The starting design is a 122-residue nanobody that sits against the strands of a bacterial target, Sigma 54 modulation protein / S30EA ribosomal protein, and reaches over to a helix. All structures and binding outcomes here are computed, not measured.

Target sequence: MHVEVNTDTRTSVDATAATTRIENGLARYRERLTRVEAHLSDVNGPKGGHDIRCALEARPAGHQPLAVTNEAHTPEDSVKGAVEKMGRLLEHTFGRIDDAKGHTSASGLPT

Starting nanobody: EVQVVESGGGLVQPGGSLRLSCAASGFSSGALLADMGWYRQAPGNQHERVAIIMIDGDTRYPDSVKGRFTISRDNAKNTGYLQMNSLKSEDTAVYYCATTSISREAGYYEYWGQGTQVTVSS

Backbone model:
Amino acid sequence: MHVEVNTDTRTSVDATAATTRIENGLARYRERLTRVEAHLSDVNGPKGGHDIRCALEARPAGHQPLAVTNEAHTPEDSVKGAVEKMGRLLEHTFGRIDDAKGHTSASGLPT
Amino acid sequence: EVQVVESGGGLVQPGGSLRLSCAASGFSSGALLADMGWYRQAPGNQHERVAIIMIDGDTRYPDSVKGRFTISRDNAKNTGYLQMNSLKSEDTAVYYCATTSISREAGYYEYWGQGTQVTVSS
């Protein structure tokens, strides 16, 4: 799994820390993802609030890319929330794929 | 050729309601619509985002419209909606829909409509 972080934010972002957070948060899918990209940008700039948008794209081997977005006050929290959203999306997506290939119950036990 | 088309604008009295629609089309096979947002611009002002709905259904609104505006989407139709209630003269603006997509070829990309006018006047 290759992780890339791109930023277009007013303040600099610790790309190494963001990369590590994505790798750790998606570790259970490391063998099934070829690439994960994060794109960080500013939201609502001048109006008294300053949020960071994280668009997170994951590329499952042999499947269409998946994307989520999150917004939070800090780059760290924006990435964290995006990773959590992607984890849920991947769980749902791979659950459907794995059920279509196999005919076992969702519990993993013979039924 | 991706197209984003807004509709539902018009003239309404203060306290009235309008529902805007945003139809997105022309995406390549397998493209995923991620986010849909509504923005507005009055003459002499910058664009202001008034609503966003993310792919997971998470929504955000600025305080200026919170409780009055509601964004929703129908992913099967690639269509979004903005329900605007309790309209005020300050809501007079051109309203734009913006959608994002992802595909293997184009990656992450944002598309904007041409806008629809909303006028709140006595």
């Amino acid at each position: 799994m290759h992780v890339e972080v791109n930023t277009d934010t007013r303040t600099s972002v610790d790309a190494t820390a963001a990369t590590t957070r994505i790798e750790n948060g998606l570790a259970r899918y490391r063998e099934r993802l070829t690439r994960v990209e994060a794109h960080l940008s500013d939201v609502n700039g001048p109006k008294g609030g300053h949020d960071i948008r994280c668009a997170l794209e994951a590329r499952p081997a042999g499947h269409q890319p998946l994307a989520v977005t999150n917004e939070a006050h800090t780059p760290e929290d924006s990435v964290k929330g995006a990773v959590e959203k992607m984890g849920r999306l991947l769980e749902h997506t791979f659950g459907r794929i794995d059920d279509a290939k196999g005919h076992t119950s969702a519990s993993g036990l013979p039924t | 050729e991706v197209q984003v088309v807004e509709s539902g604008g018009g003239l309404v009295q203060p306290g009235g309601s309008l529902r805007l629609s945003c139809a997105a089309s022309g995406f390549s096979s397998g493209a995923l619509l991620a986010d849909m947002g509504w923005y507005r611009q009055a003459p002499g002002n910058q664009h202001e985002r008034v609503a966003i709905i993310m792919i997971d259904g998470d929504t955000r609104y600025p305080d200026s419209v919170k409780g009055r505006f509601t964004i929703s989407r129908d992913n099967a139709k690639n269509t979004g909606y903005l329900q605007m209630n309790s309209l005020k003269s300050e809501d007079t603006a051109v309203y734009y829909c913006a959608t994002t997509s992802i595909s293997r070829e184009a990656g992450y990309y944002e598309y904007w409509g041409q806008g629809t006018q909303v006028t709140v006047s006595s």

Numbering is sequential along each chain, with no antibody scheme. In CDR1, binder Asp35 hydrogen-bonds to target Thr69. Framework Arg49 and CDR2 residues Met54 and Arg60 gather around target Glu71, while binder Asp56 and Asp58 form salt bridges with Lys85 on the target helix. From CDR3, Tyr108 and Glu110 engage target Arg53. Each candidate is compared with its parent, the best design up to that point.

## Candidate 1: Arg60Thr + Gly107His

Following Arg60Thr + Gly107His, the complex is predicted to be far less stable. In the parent, binder Arg60 hydrogen-bonds to the backbone of target Glu71, and binder Gly107 has no consistent contact. The candidate cannot be placed reliably on the target, and this pairing cannot tell us which mutation is responsible.

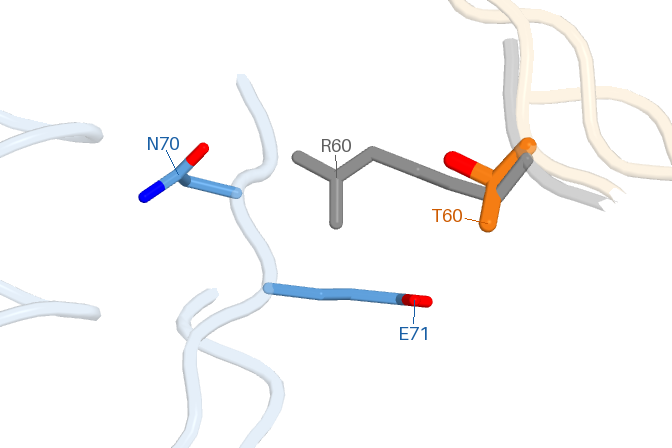
Arg60Thr overlaid on the parent's pose, with the old side chain in gray, the new one in orange, and target Asn70 and Glu71 in blue. Each close-up shows one of several predicted models, with close polar atoms joined by dashes; the text counts only contacts that most of the models share.

## Candidate 2: Arg60Gln

Once Arg60Gln is introduced, the modelled interaction weakens sharply, and no dependable binding arrangement emerges. This time position 60 is isolated. Glutamine can donate hydrogen bonds but is shorter and neutral, which suggests that arginine's reach or charge matters near target Glu71.

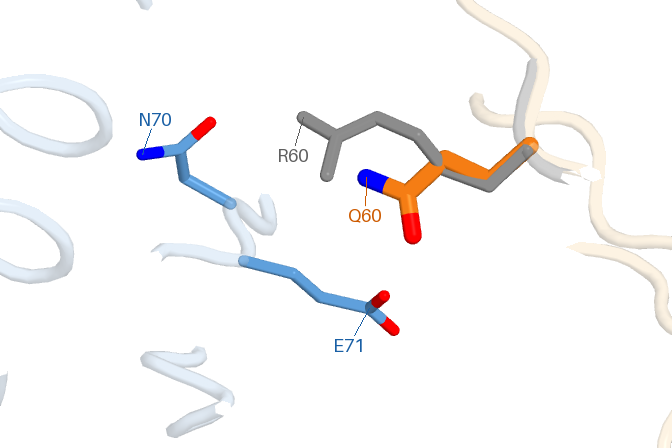
Arg60Gln overlaid on the parent's pose, beside target Asn70 and Glu71.

## Candidate 3: Arg60Tyr

With Arg60Tyr, the nanobody is expected to bind far less tightly. Its placement is again uncertain. Size alone seems insufficient, perhaps because a rigid ring cannot present a donor to the target backbone as flexible arginine does.

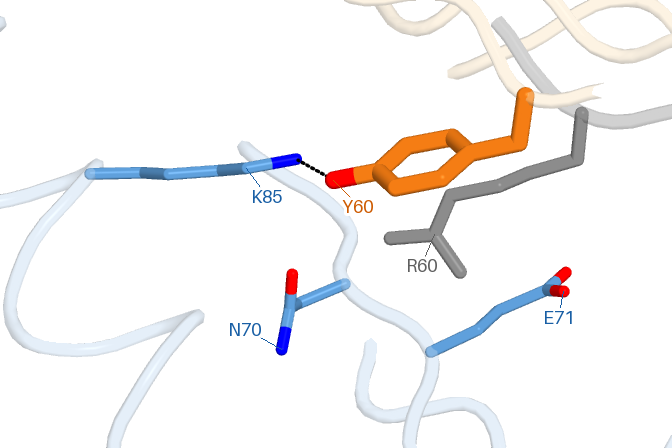
Arg60Tyr with target Asn70, Glu71 and Lys85.

## Candidate 4: Ile52Tyr

Ile52Tyr in CDR2 strengthens predicted binding. Isoleucine only grazes target Glu71, whereas tyrosine lies against both Glu71 and Arg53 and hydrogen-bonds to the latter. A ring tipped with a hydroxyl plausibly suits these residues, which have nonpolar stems and polar ends.

Elsewhere, binder Leu32 gains contact with target Pro65 and Ala67, and binder Ile102 leaves Ala67. Binder Arg60 is no longer near the like charge of target Lys85, though binder Arg104 now approaches target Arg59. Tyr52 is carried forward.

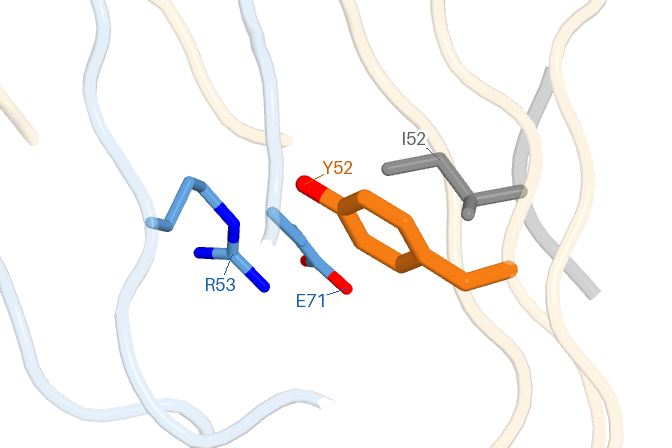
Ile52Tyr with target Arg53 and Glu71.

## Candidate 5: Ala34Leu

Compared with the parent, the binder carrying Ala34Leu shows a large gain in computed affinity. Alanine at this CDR1 position makes no lasting contact, but leucine reaches target Ala67, probably burying a nonpolar patch of strand. Binder Leu32 gives up its own contact with Ala67, and binder Arg104 stops resting against target Arg59. Leu34 joins Tyr52 in the parent.

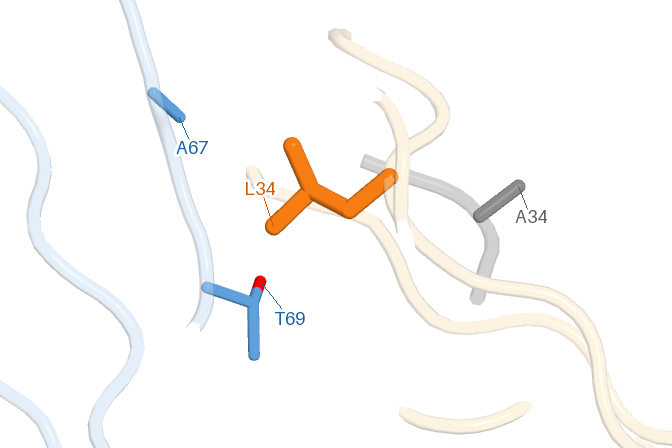
Ala34Leu with target Ala67 and Thr69.

## Candidate 6: Tyr108Gln

The predicted effect of Tyr108Gln is strongly unfavorable. In the current parent, this CDR3 tyrosine covers target His39 and Ala55, while glutamine merely brushes Arg53 and Ala55. Packing also disappears between binder Leu32 and target Pro65, and between binder Tyr52 and target Arg53. The broad ring seems to supply a surface that a slim amide cannot.

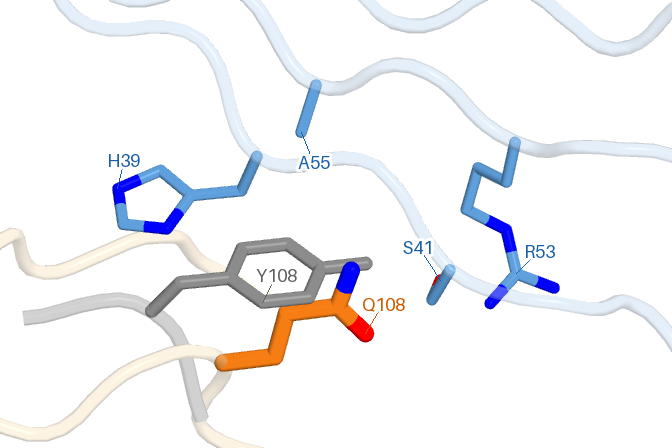
Tyr108Gln with target His39, Ser41, Arg53 and Ala55.

## Candidate 7: Leu32Ile + Ala106Arg

Following Leu32Ile + Ala106Arg, the modelled complex is more stable. In CDR1, Ile32 keeps leucine's contacts with target Pro65 and Leu66 and adds Ala67. CDR3 position 106 has no persistent contact before or after. Better packing by isoleucine is a reasonable guess, but neither mutation is tested alone. Both are carried forward.

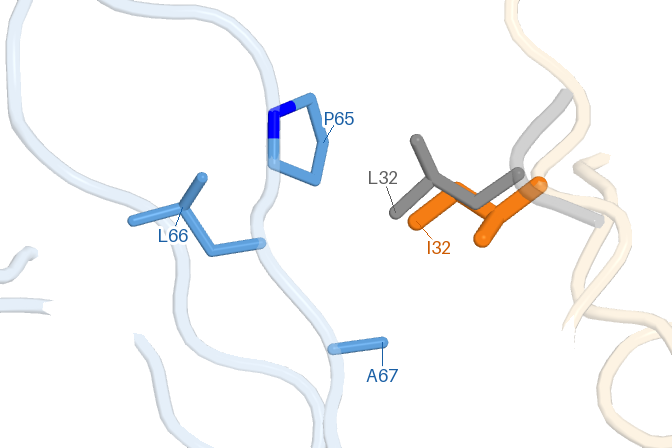
Leu32Ile with target Pro65, Leu66 and Ala67.

## Candidate 8: Met54Arg + Tyr109Pro

Once Met54Arg + Tyr109Pro is introduced, the predicted interaction becomes much weaker. Binder Met54 lies along target Thr69, Asn70 and Glu71, while binder Tyr109 has no steady partner. The candidate finds no convincing placement. Arginine may fit the methionine site poorly, proline may distort CDR3, or both.

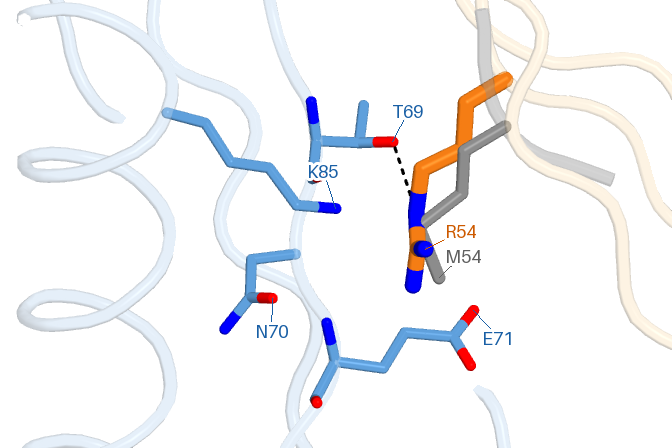
Met54Arg with target Thr69, Asn70, Glu71 and Lys85.

## Candidate 9: Ile102Leu

With Ile102Leu, the nanobody is expected to bind about as well as before. Either side chain rests against target Glu57, so this CDR3 contact appears to tolerate a change in branching. The parent keeps Ile102.

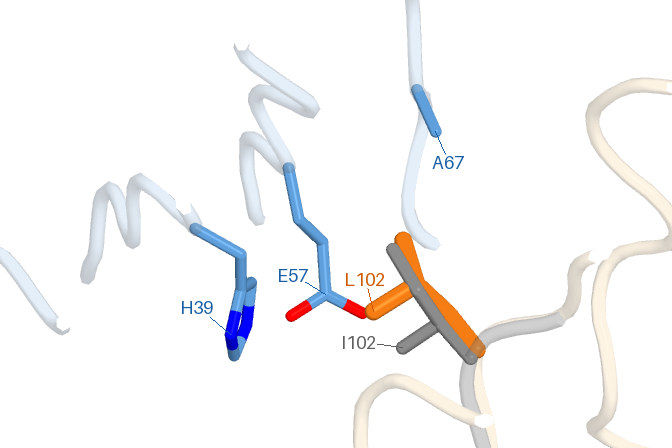
Ile102Leu with target His39, Glu57 and Ala67.

## Candidate 10: Met54Gln

Met54Gln in CDR2 greatly weakens computed binding. Glutamine trades methionine's packing along target Thr69, Asn70 and Glu71 for a hydrogen bond to Lys85. Binder Asp56 loses its packing against that lysine, although binder Leu34 picks up target Thr69. The new contacts apparently do not repay the lost coverage of the strand.

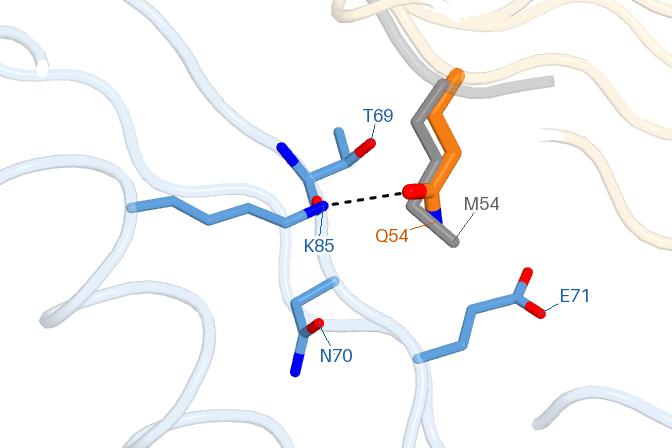
Met54Gln with target Thr69, Asn70, Glu71 and Lys85.

## Candidate 11: Tyr52Ile + Met54Arg

Relative to the parent, the binder carrying Tyr52Ile + Met54Arg shows a large loss of predicted affinity. It gives up the tyrosine that engages target Arg53 and Glu71, together with the methionine that spans Thr69 to Glu71. Its position on the target is too uncertain to read new contacts or divide the loss between the mutations.

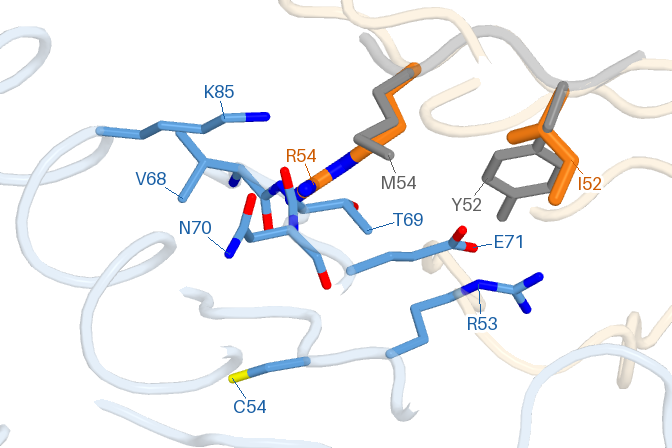
Tyr52Ile + Met54Arg overlaid on the parent's pose, near target Arg53, Thr69, Asn70, Glu71 and Lys85.

## Candidate 12: Tyr52Ile + Glu110Ile

The computed effect of Tyr52Ile + Glu110Ile is highly unfavorable. Binder Ile52 only skims target Arg53 and Glu71, and position 110 in CDR3 loses its faint contact with Arg53. That arginine instead pairs with binder Asp35 and Tyr108, and binder Leu34 reaches target Thr69, evidently without compensating. Candidate 4 suggests that losing tyrosine contributes, while the share due to Glu110Ile is unknown.

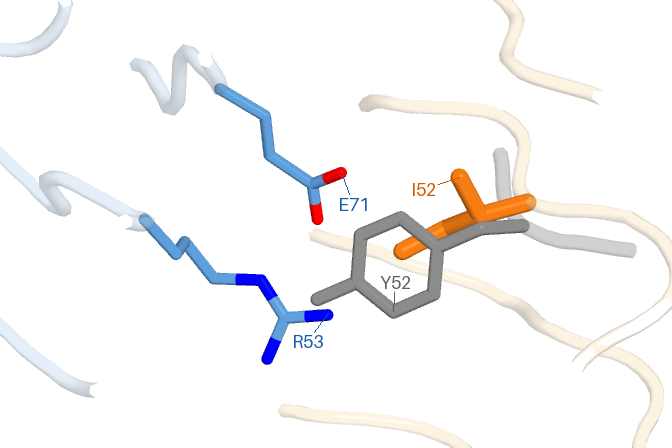
Tyr52Ile with target Arg53 and Glu71.

## Candidate 13: Thr100Asp

Following Thr100Asp, the complex is predicted to be much less stable. This CDR3 threonine hardly reaches target Arg53, and aspartate forms a salt bridge with it. However, the nanobody shifts, separating binder Leu34 from target Ala67 and binder Met54 from target Thr69. The lost packing probably outweighs both the new bridge and the relief of repulsion between binder Arg49 and target Arg53.

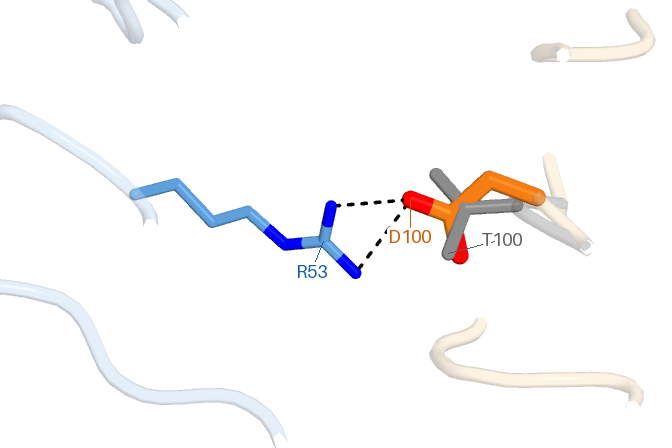
Thr100Asp with target Arg53.

## Candidate 14: Asp56Tyr

Once Asp56Tyr is introduced, the modelled interaction weakens substantially. The CDR2 aspartate lies against target Lys85 and forms a salt bridge with it, whereas tyrosine contacts Leu89 instead. Binder Arg60 also loses its hydrogen bond to the target backbone, though binder Tyr108 gains one to target Arg53. Nonpolar contact seems a poor substitute for charge pairing here.

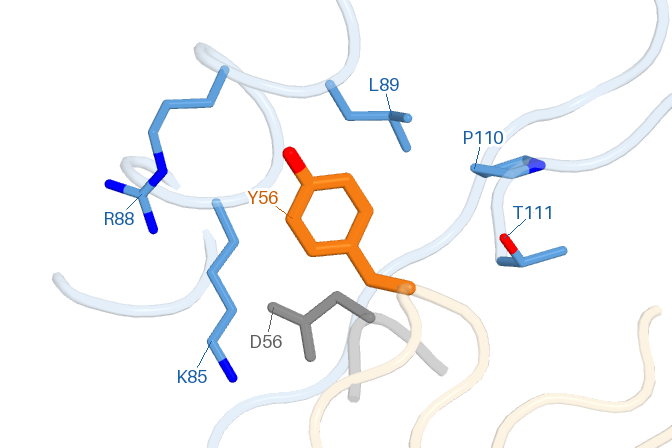
Asp56Tyr with target residues including Lys85, Arg88 and Leu89.

## Candidate 15: Met54Glu

With Met54Glu, the nanobody is expected to bind far more weakly, and it has no well-defined placement. A carboxylate near target Glu71 could be repelled. Since neutral glutamine also fares badly, though, the simpler inference is that this site favors methionine's nonpolar packing.

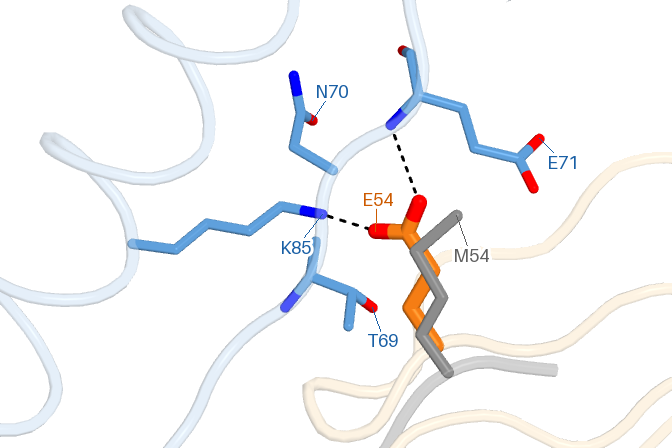
Met54Glu with target Thr69, Asn70, Glu71 and Lys85.

## Candidate 16: Arg60Gly

Arg60Gly in CDR2 severely weakens predicted binding. The hydrogen bond to the backbone of target Glu71 goes, and glycine offers no stable contact in return. The nanobody shifts, and its Tyr52 loses both packing and hydrogen bonding with target Arg53. Arg60 may therefore help hold the neighboring contacts in register.

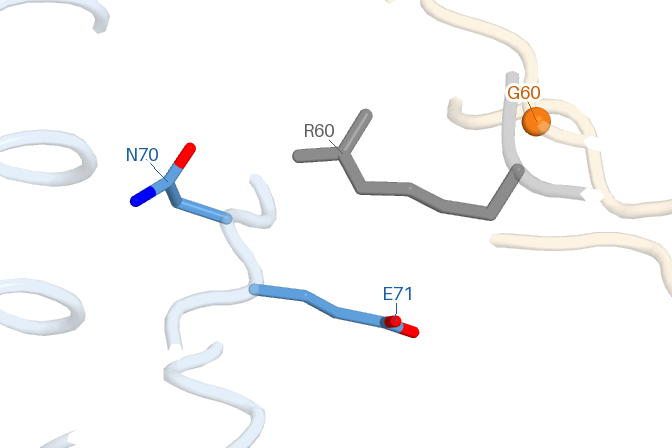
Arg60Gly with target Asn70 and Glu71.

## Candidate 17: Asp56Trp

Compared with the parent, the binder carrying Asp56Trp shows a steep drop in computed affinity. Tryptophan cannot replace the salt bridge to target Lys85, and no trustworthy arrangement of the complex results. As with tyrosine here, lost charge, added bulk or both could be responsible.

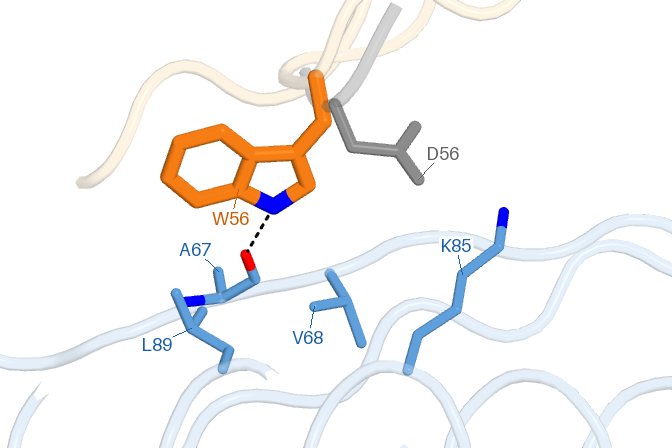
Asp56Trp with target Ala67, Val68, Lys85 and Leu89.

## The resulting design

The best of the series is candidate 7, which carries Leu32Ile + Ala34Leu + Ile52Tyr + Ala106Arg relative to the start. It is predicted to bind far better than the starting design, and its interface is modelled with confidence.

Final nanobody: EVQVVESGGGLVQPGGSLRLSCAASGFSSGAILLDMGWYRQAPGNQHERVAYIMIDGDTRYPDSVKGRFTISRDNAKNTGYLQMNSLKSEDTAVYYCATTSISRERGYYEYWGQGTQVTVSS

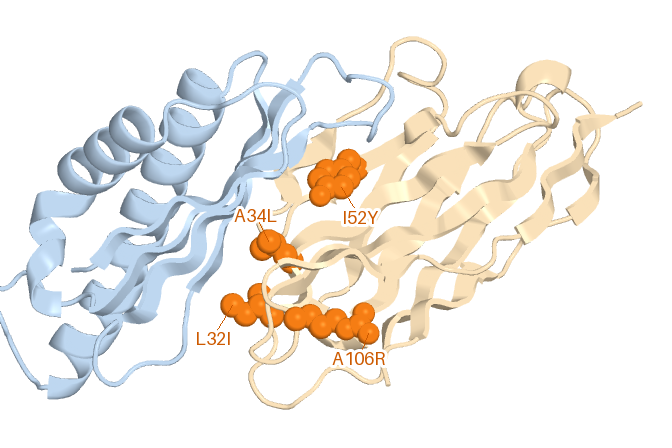
The whole final complex, with the target in pale blue, the binder in pale orange and the side chains that differ from the start as orange spheres.

Against this target, the predictions favor nonpolar coverage of the stretch from Pro65 to Glu71. Branched side chains at binder positions 32 and 34 cover one end, with the clearest evidence for Leu34, and Met54 covers the other. They also favor tyrosine at binder position 52, for packing and hydrogen bonding with target Arg53, and at 108, for covering target His39 and Ala55. Binder position 102 accepts either isoleucine or leucine, and Arg106 has no demonstrated role of its own.

Around that packing, the favored polar anchors are binder Arg60, reaching the backbone of target Glu71, and a small acidic residue at binder position 56, facing target Lys85. Binder Asp35, Gln46, Arg49 and Asp58 also make polar contacts in the final model, with target Thr69, Lys47, Glu71 and Lys85 respectively, but no candidate varies them.

The predictions argue against replacing binder Arg60, putting polar or charged residues at 54, placing bulky aromatics at 56, or giving up the rings at 52 and 108. They also disfavor gaining a hydrogen bond or salt bridge at the expense of packing along the target strand.